Client: A phenylalanine lies among valines on the strands of my target, a bacterial ThiamineS protein. How does a 67-residue minibinder best meet that surface?

Target: MDVLIPTPLHSYTGSPRVQAHGETLSGLLDDLDRQFPGIRFRIVDEQNRMRPNMRCFVNNAAVFDLGLPLKESDEVVIVQALSGG

Starting binder: MKLRKFKIRFELDDGSIVTVDVEIDEEEIKYDDPQIPVTVNGVDYILYIVIYKENGKWFTKGFVEKQ

Here is the predicted structure of the unmutated complex.
Amino acid sequence: MDVLIPTPLHSYTGSPRVQAHGETLSGLLDDLDRQFPGIRFRIVDEQNRMRPNMRCFVNNAAVFDLGLPLKESDEVVIVQALSGG
Amino acid sequence: MKLRKFKIRFELDDGSIVTVDVEIDEEEIKYDDPQIPVTVNGVDYILYIVIYKENGKWFTKGFVEKQ
């Protein structure tokens, strides 16, 4: 599925858009980390919680549950916002 | 500071499309994606803005989170 990568993380991916796969949002993030080591830790913490400055949108809907099931037709967007706004 | 105007399209829960004009500091985009408060028909949202440049062209997309 297509994943839109936030600009601050393009240092990991080299591209604003990448292909990744996963049966859940958590699995998608694992696939991203396999391709781009270290990127998962920028998005989620050690307790598998999304960092406060990170947002994820699946088919234009904000998602906070990393267990959310995904389909290959889904559109995933990761955003890094200024925290404390 | 390098201010630039963008038109940002975003979709509400009911499927309606909204476009807003925003001014964004181009120098800040590399550090964080912009976020701004917006109110549509009396409902408050945070608009998260994805902006990137690819092949010399700007691409934008907006995503809202209801307050």

Consultant: That is the target's Phe57, flanked by Arg55, Val77 and Val79. Every structure and binding outcome here comes from prediction, not measurement. Each step mutates the binder and is compared with the reference, the best design so far.

Client: Binder loop residue Asp32 rests on target Ala81 and Leu82. Would you expect D32E to help engagement?

Consultant: No, predicted engagement seems unaffected. Glutamate keeps only Leu82, and its charge is the same.

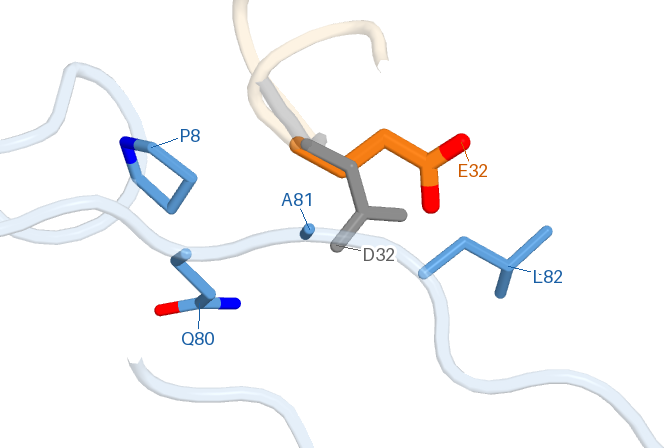
D32E beside target Ala81 and Leu82, with the old side chain gray, the new one orange and target residues blue. Only one of the repeated predictions is pictured each time, with dashes for its possible hydrogen bonds; the description keeps to bonds found in a majority of the models.

Client: Glu11, on the binder's first strand, hydrogen-bonds to target Asn60. What happens with E11K?

Consultant: Predicted binding stays put. Lysine only grazes Asn60, so that bond looks dispensable.

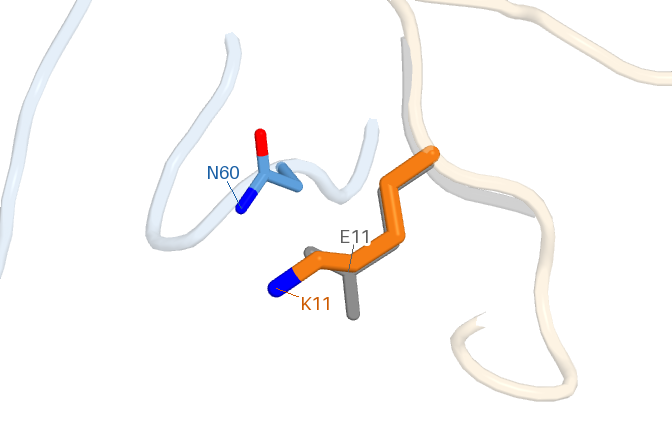
E11K beside target Asn60.

Client: Lys61, on the binder's fifth strand, forms a salt bridge with target Glu75. Is K61I expected to enhance or reduce affinity?

Consultant: It is expected to do neither. Isoleucine gives up the bridge and just brushes target Leu4, suggesting the charge pair contributes little.

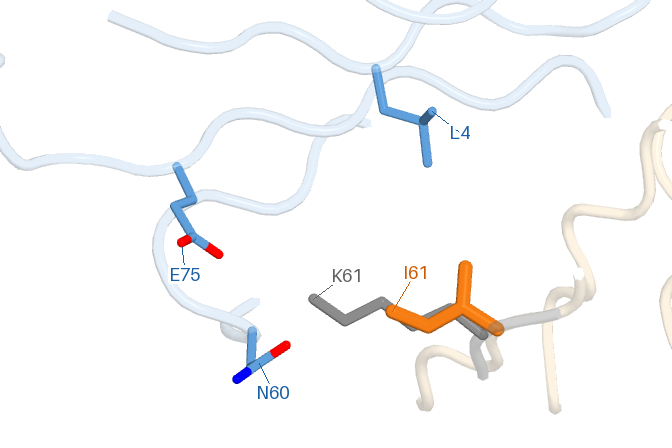
K61I with target Leu4, Asn60 and Glu75.

Client: The binder's helical Tyr31 makes a backbone hydrogen bond with target Gln80. Its fourth-strand Tyr48 bonds to target Arg55 and lies against Arg55, Phe57, Val79 and Ala81. How would you classify Y31F+Y48T?

Consultant: Affinity-reducing, by prediction, and the binder docks differently. Phe31 skims the target's tail, while Thr48 has no lasting contact. Threonine probably cannot cover the patch as a ring does, though neither mutation is isolated.

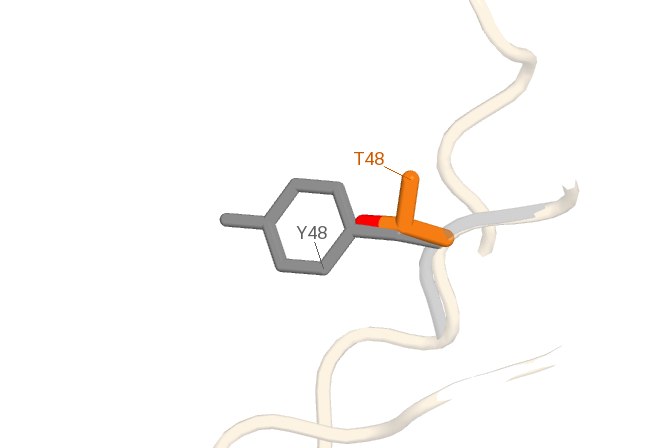
Y48T, with the old binder laid onto the new pose and no target residue near enough to draw.

Client: Binder Ile51 has a backbone hydrogen bond with target Thr7. Tyr52 touches target Leu4 and Pro16 and bonds to Arg17; Phe63 meets target Phe57, Asn60 and Val77. Does I51N+Y52L+F63Y weaken the binder?

Consultant: No, computed binding is about unchanged. Asn51 loses contact and Leu52 keeps only Leu4, but Tyr63 retains all three partners. The preserved ring and a new bond from binder Asp33 to Thr7 may cushion the losses.

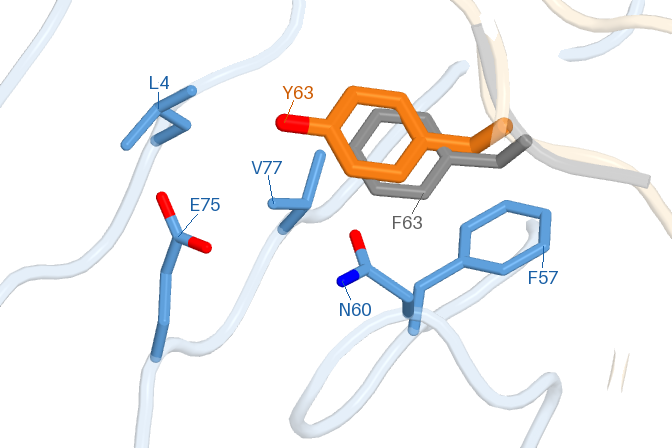
F63Y with target Phe57, Asn60 and Val77.

Client: The binder's Asp33 sits against target Val79 and Gln80, hydrogen-bonding to the Gln80 backbone. Its fifth-strand Glu65 forms a salt bridge with target Arg55. Does D33H+E65P reduce affinity?

Consultant: Yes, predicted affinity decreases. His33 merely grazes target Leu82, and Pro65 cannot form the bridge. Either loss could be responsible, and proline may also disturb the strand.

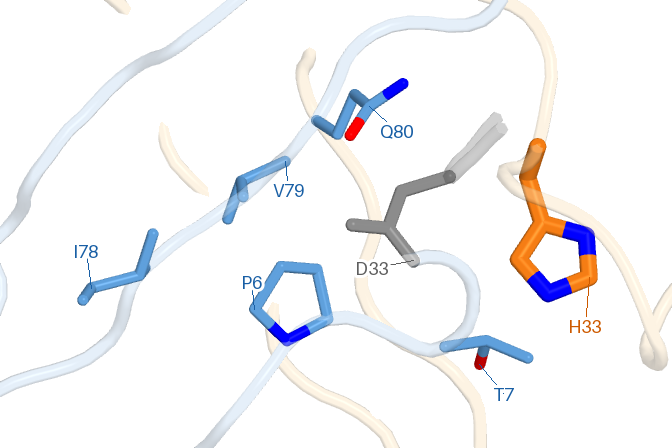
D33H with target Thr7, Val79 and Gln80.

Client: Asp32 and Asp33 line the target's stretch from Val79 to Leu82. Would you expect D32S+D33N to help?

Consultant: Yes, it should help, according to the prediction, and it becomes the reference. Ser32 keeps Ala81 and Leu82, and Asn33 keeps the Gln80 backbone bonds. Neutral side chains may be easier to bury against this uncharged stretch, though the credit cannot be divided.

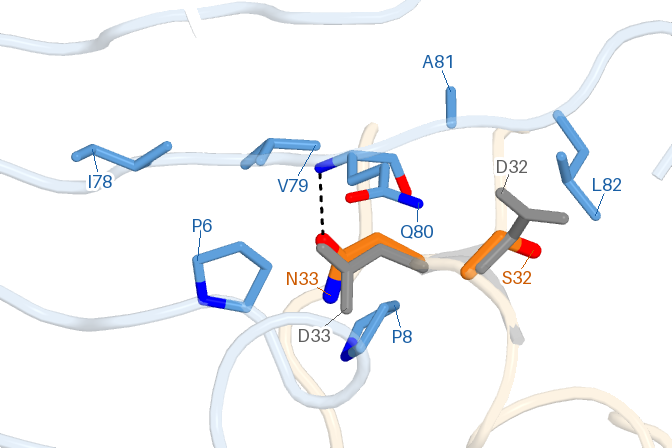
D32S+D33N along target Val79, Gln80, Ala81 and Leu82.

Client: The binder's helical Ile29 brushes target Thr7, while Asn33 holds Val79 and Gln80. What happens with I29T+N33A?

Consultant: Predicted binding falls sharply, and the pose shifts. Neither new residue keeps a stable contact, and binder Ser32 loses its partners too. Alanine has no side-chain hydrogen bonds to offer, which plausibly loosens the loop, but I29T may contribute.

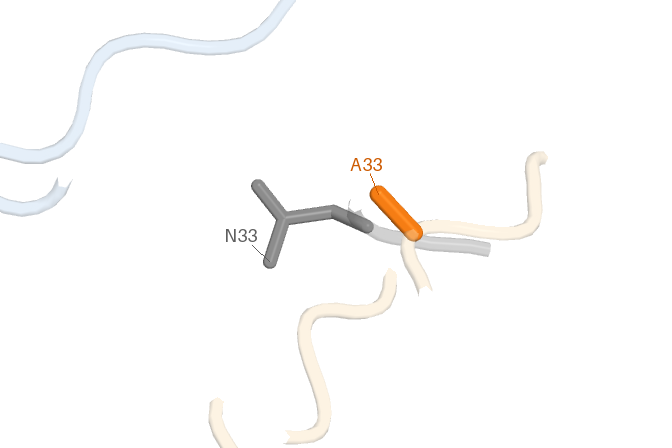
N33A, with the old binder laid onto the new pose and no target residue near enough to draw.

Client: Gln35, on the binder's third strand, lightly touches target Ala81 and Leu82. Is Q35T expected to enhance or reduce affinity?

Consultant: It is expected to enhance it, and is carried forward. Thr35 only grazes Ala81, while binder Tyr52 regains target Leu4. Direct contacts explain little; threonine's preference for strands may steady the binder.

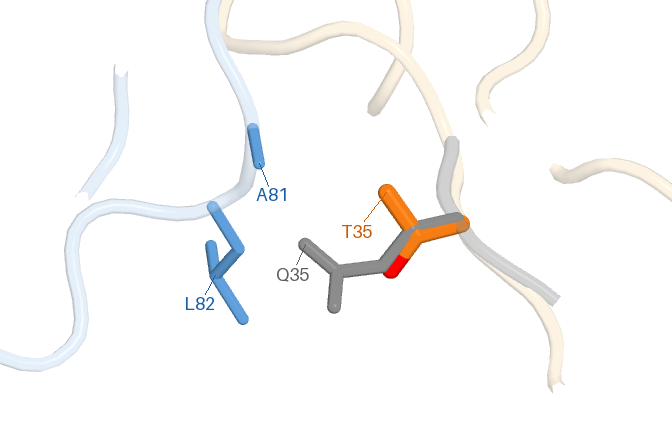
Q35T near target Ala81 and Leu82.

Client: In this reference, binder Lys61 just skims target Asn60 and Glu75. How would you classify K61Y?

Consultant: Strongly affinity-reducing in the prediction. Tyr61 settles on target Leu4, while binder Phe59 loses Leu4 and Glu11 loses its Asn60 bond. Since isoleucine is tolerated here in the starting design, the ring's bulk is a likelier cause than the missing charge.

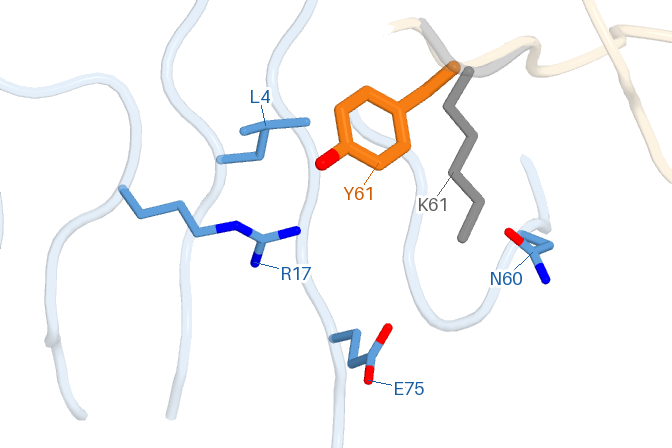
K61Y with target Leu4, Arg17, Asn60 and Glu75.

Client: Binder Met1 has no stable contact, Ile51 now only grazes target Thr7, and Val64 brushes target Phe57. Does M1P+I51P+V64I weaken the binder?

Consultant: No, it is predicted to strengthen it, giving a new reference. The mutated positions touch no more than before, but binder Ile29 and Asn33 both gain hydrogen bonds to Thr7. The benefit looks indirect, perhaps from a reseated helix and loop.

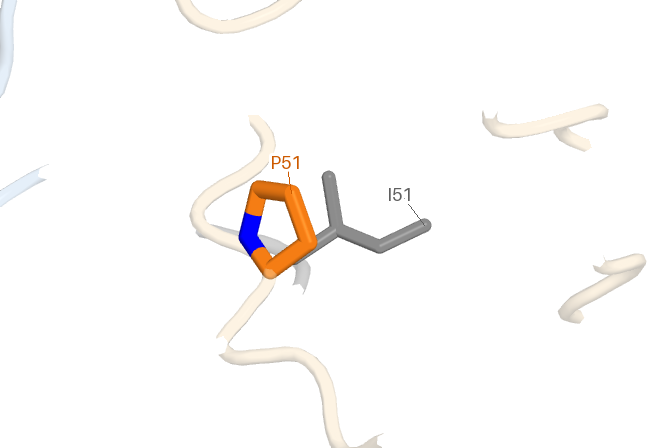
I51P, with no target residue near enough to draw.

Client: The binder's Ser32 rests on target Ala81, and its fourth-strand Lys53 skims target Pro16. Does S32N+K53I reduce affinity?

Consultant: Yes, computed affinity drops steeply. Asn32 moves to Leu82, Ile53 makes no lasting contact, and both new Thr7 bonds vanish, although binder Lys30 picks one up. Either mutation could be unsettling that arrangement.

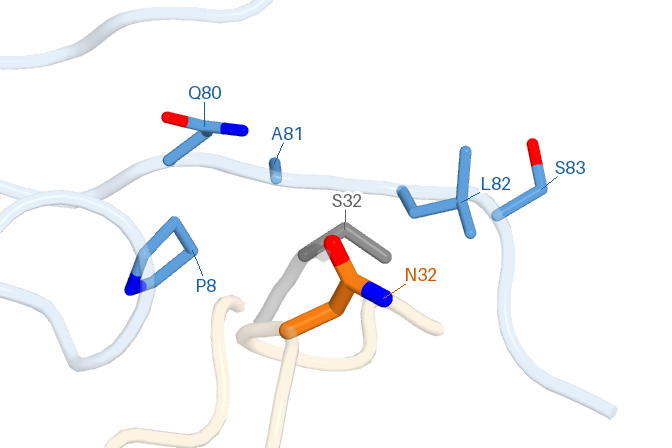
S32N with target Gln80, Ala81 and Leu82.

Client: Binder Ile64 has only a glancing contact with target Phe57. Would you expect the reversal I64V to help?

Consultant: No, it is predicted to hinder engagement badly. Valine grazes Phe57 just the same, yet Ile29 and Asn33 let go of Thr7. This isolates Ile64 as important in this background, perhaps because its extra carbon supports the binder's own packing.

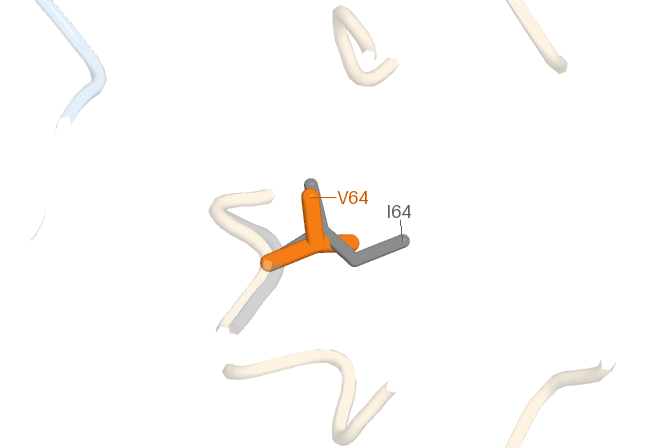
I64V, with no target residue near enough to draw.

Client: Binder Lys53 and Ile64 lightly touch the target, while Phe63 lies against its Phe57, Asn60 and Val77. What happens with K53G+F63W+I64M?

Consultant: Predicted binding drops greatly, with no reliable docking arrangement to read contacts from. Tryptophan could be too large, glycine could loosen the strand, or Ile64 could be missed.

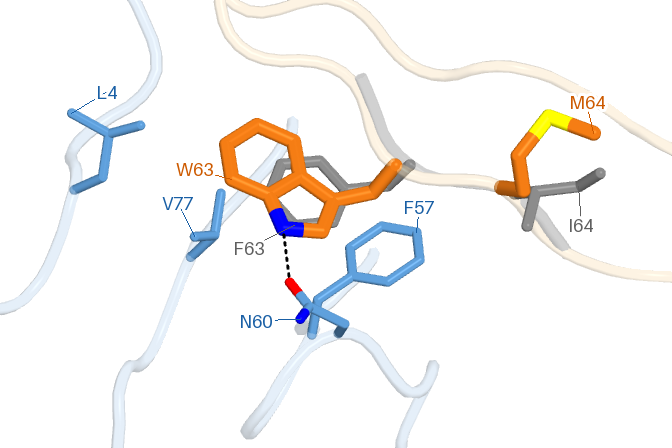
F63W+I64M with target Leu4, Phe57, Asn60 and Val77.

Client: Binder Ile29 holds target Thr7, Tyr52 meets target Leu4, Pro16 and Arg17, and Lys53 grazes Pro16. Is I29R+Y52A+K53R expected to enhance or reduce affinity?

Consultant: It is expected to reduce it substantially. Arg29 hardly reaches Thr7 and Ala52 loses all its partners, though Arg53 gains a backbone hydrogen bond with Arg17. Shedding two hydrophobic contacts probably outweighs that gain.

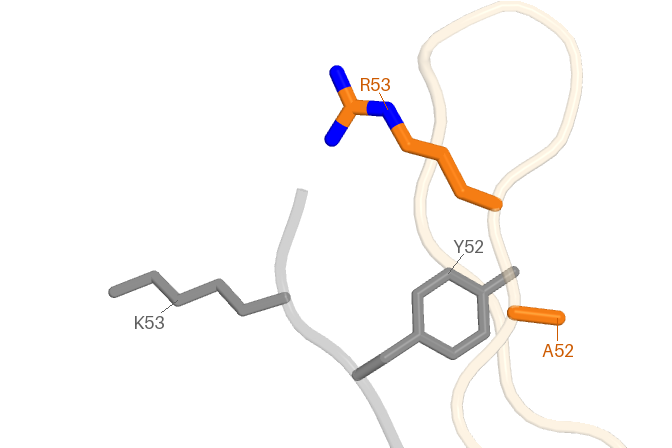
Y52A+K53R, with the old binder laid onto the new pose and no target residue near enough to draw.

Client: Binder Glu65 leans on target Arg55 and forms a salt bridge with it. How would you classify E65L?

Consultant: Affinity-reducing, as modelled. Leucine meets target Phe64 instead, and both Thr7 hydrogen bonds disappear. Hydrophobic contact apparently cannot replace the charge pair.

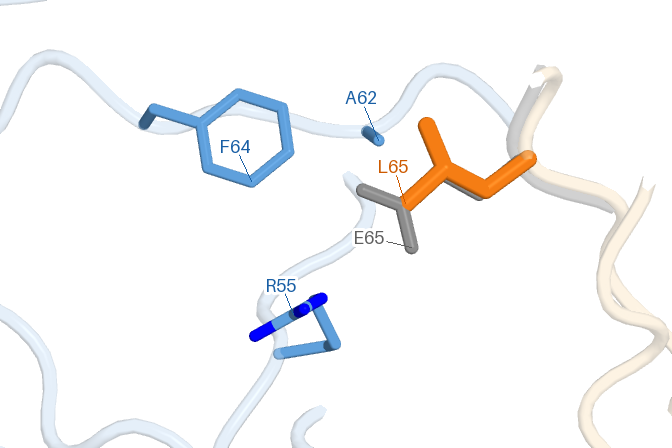
E65L with target Arg55, Ala62 and Phe64.

Client: Ile29 and Glu65 still hold target Thr7 and Arg55, respectively. Does I29H+E65R weaken the binder?

Consultant: Yes, it is predicted to be much weaker, and no trustworthy pose emerges. Arg65 would put a positive charge beside Arg55, though histidine may also fit poorly at Thr7.

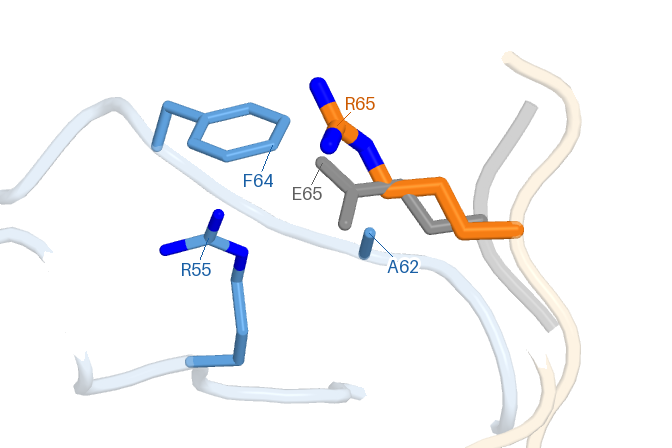
E65R with target Arg55, Ala62 and Phe64.

Client: Which design comes out best overall?

Consultant: The one carrying M1P+D32S+D33N+Q35T+I51P+V64I. It is predicted to bind far better than the start, with a confidently modelled interface.

Final binder: PKLRKFKIRFELDDGSIVTVDVEIDEEEIKYSNPTIPVTVNGVDYILYIVPYKENGKWFTKGFIEKQ

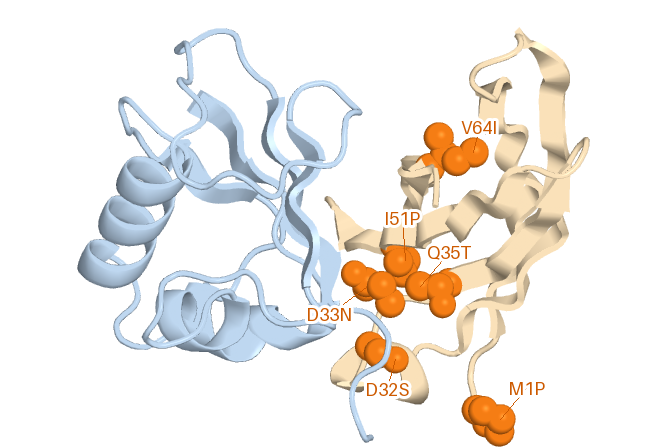
The final complex, with the target pale blue, the binder pale orange and side chains that differ from the start as orange spheres.

Client: What does this target want from a binder?

Consultant: The predictions favor aromatic rings at binder positions 48 and 63 over the target's Phe57, Val77 and Val79, and an acid at 65 facing its Arg55. They favor a small, neutral Ser32 beside Asn33, which bonds to the target's Gln80 backbone and joins Ile29 in holding Thr7. Binder Tyr52 covers target Leu4 and Pro16, although leucine passes in one combination. Thr35 and Ile64 seem to help indirectly, while the polar contacts of binder Glu11 and Lys61 look optional.

They argue against tyrosine at 61, valine at 64 in this background, and losing the acid at 65. On evidence from combined mutations only, they also disfavor shrinking Tyr48, replacing Ile29 with polar residues, and putting alanine at 52 or alanine or histidine at 33.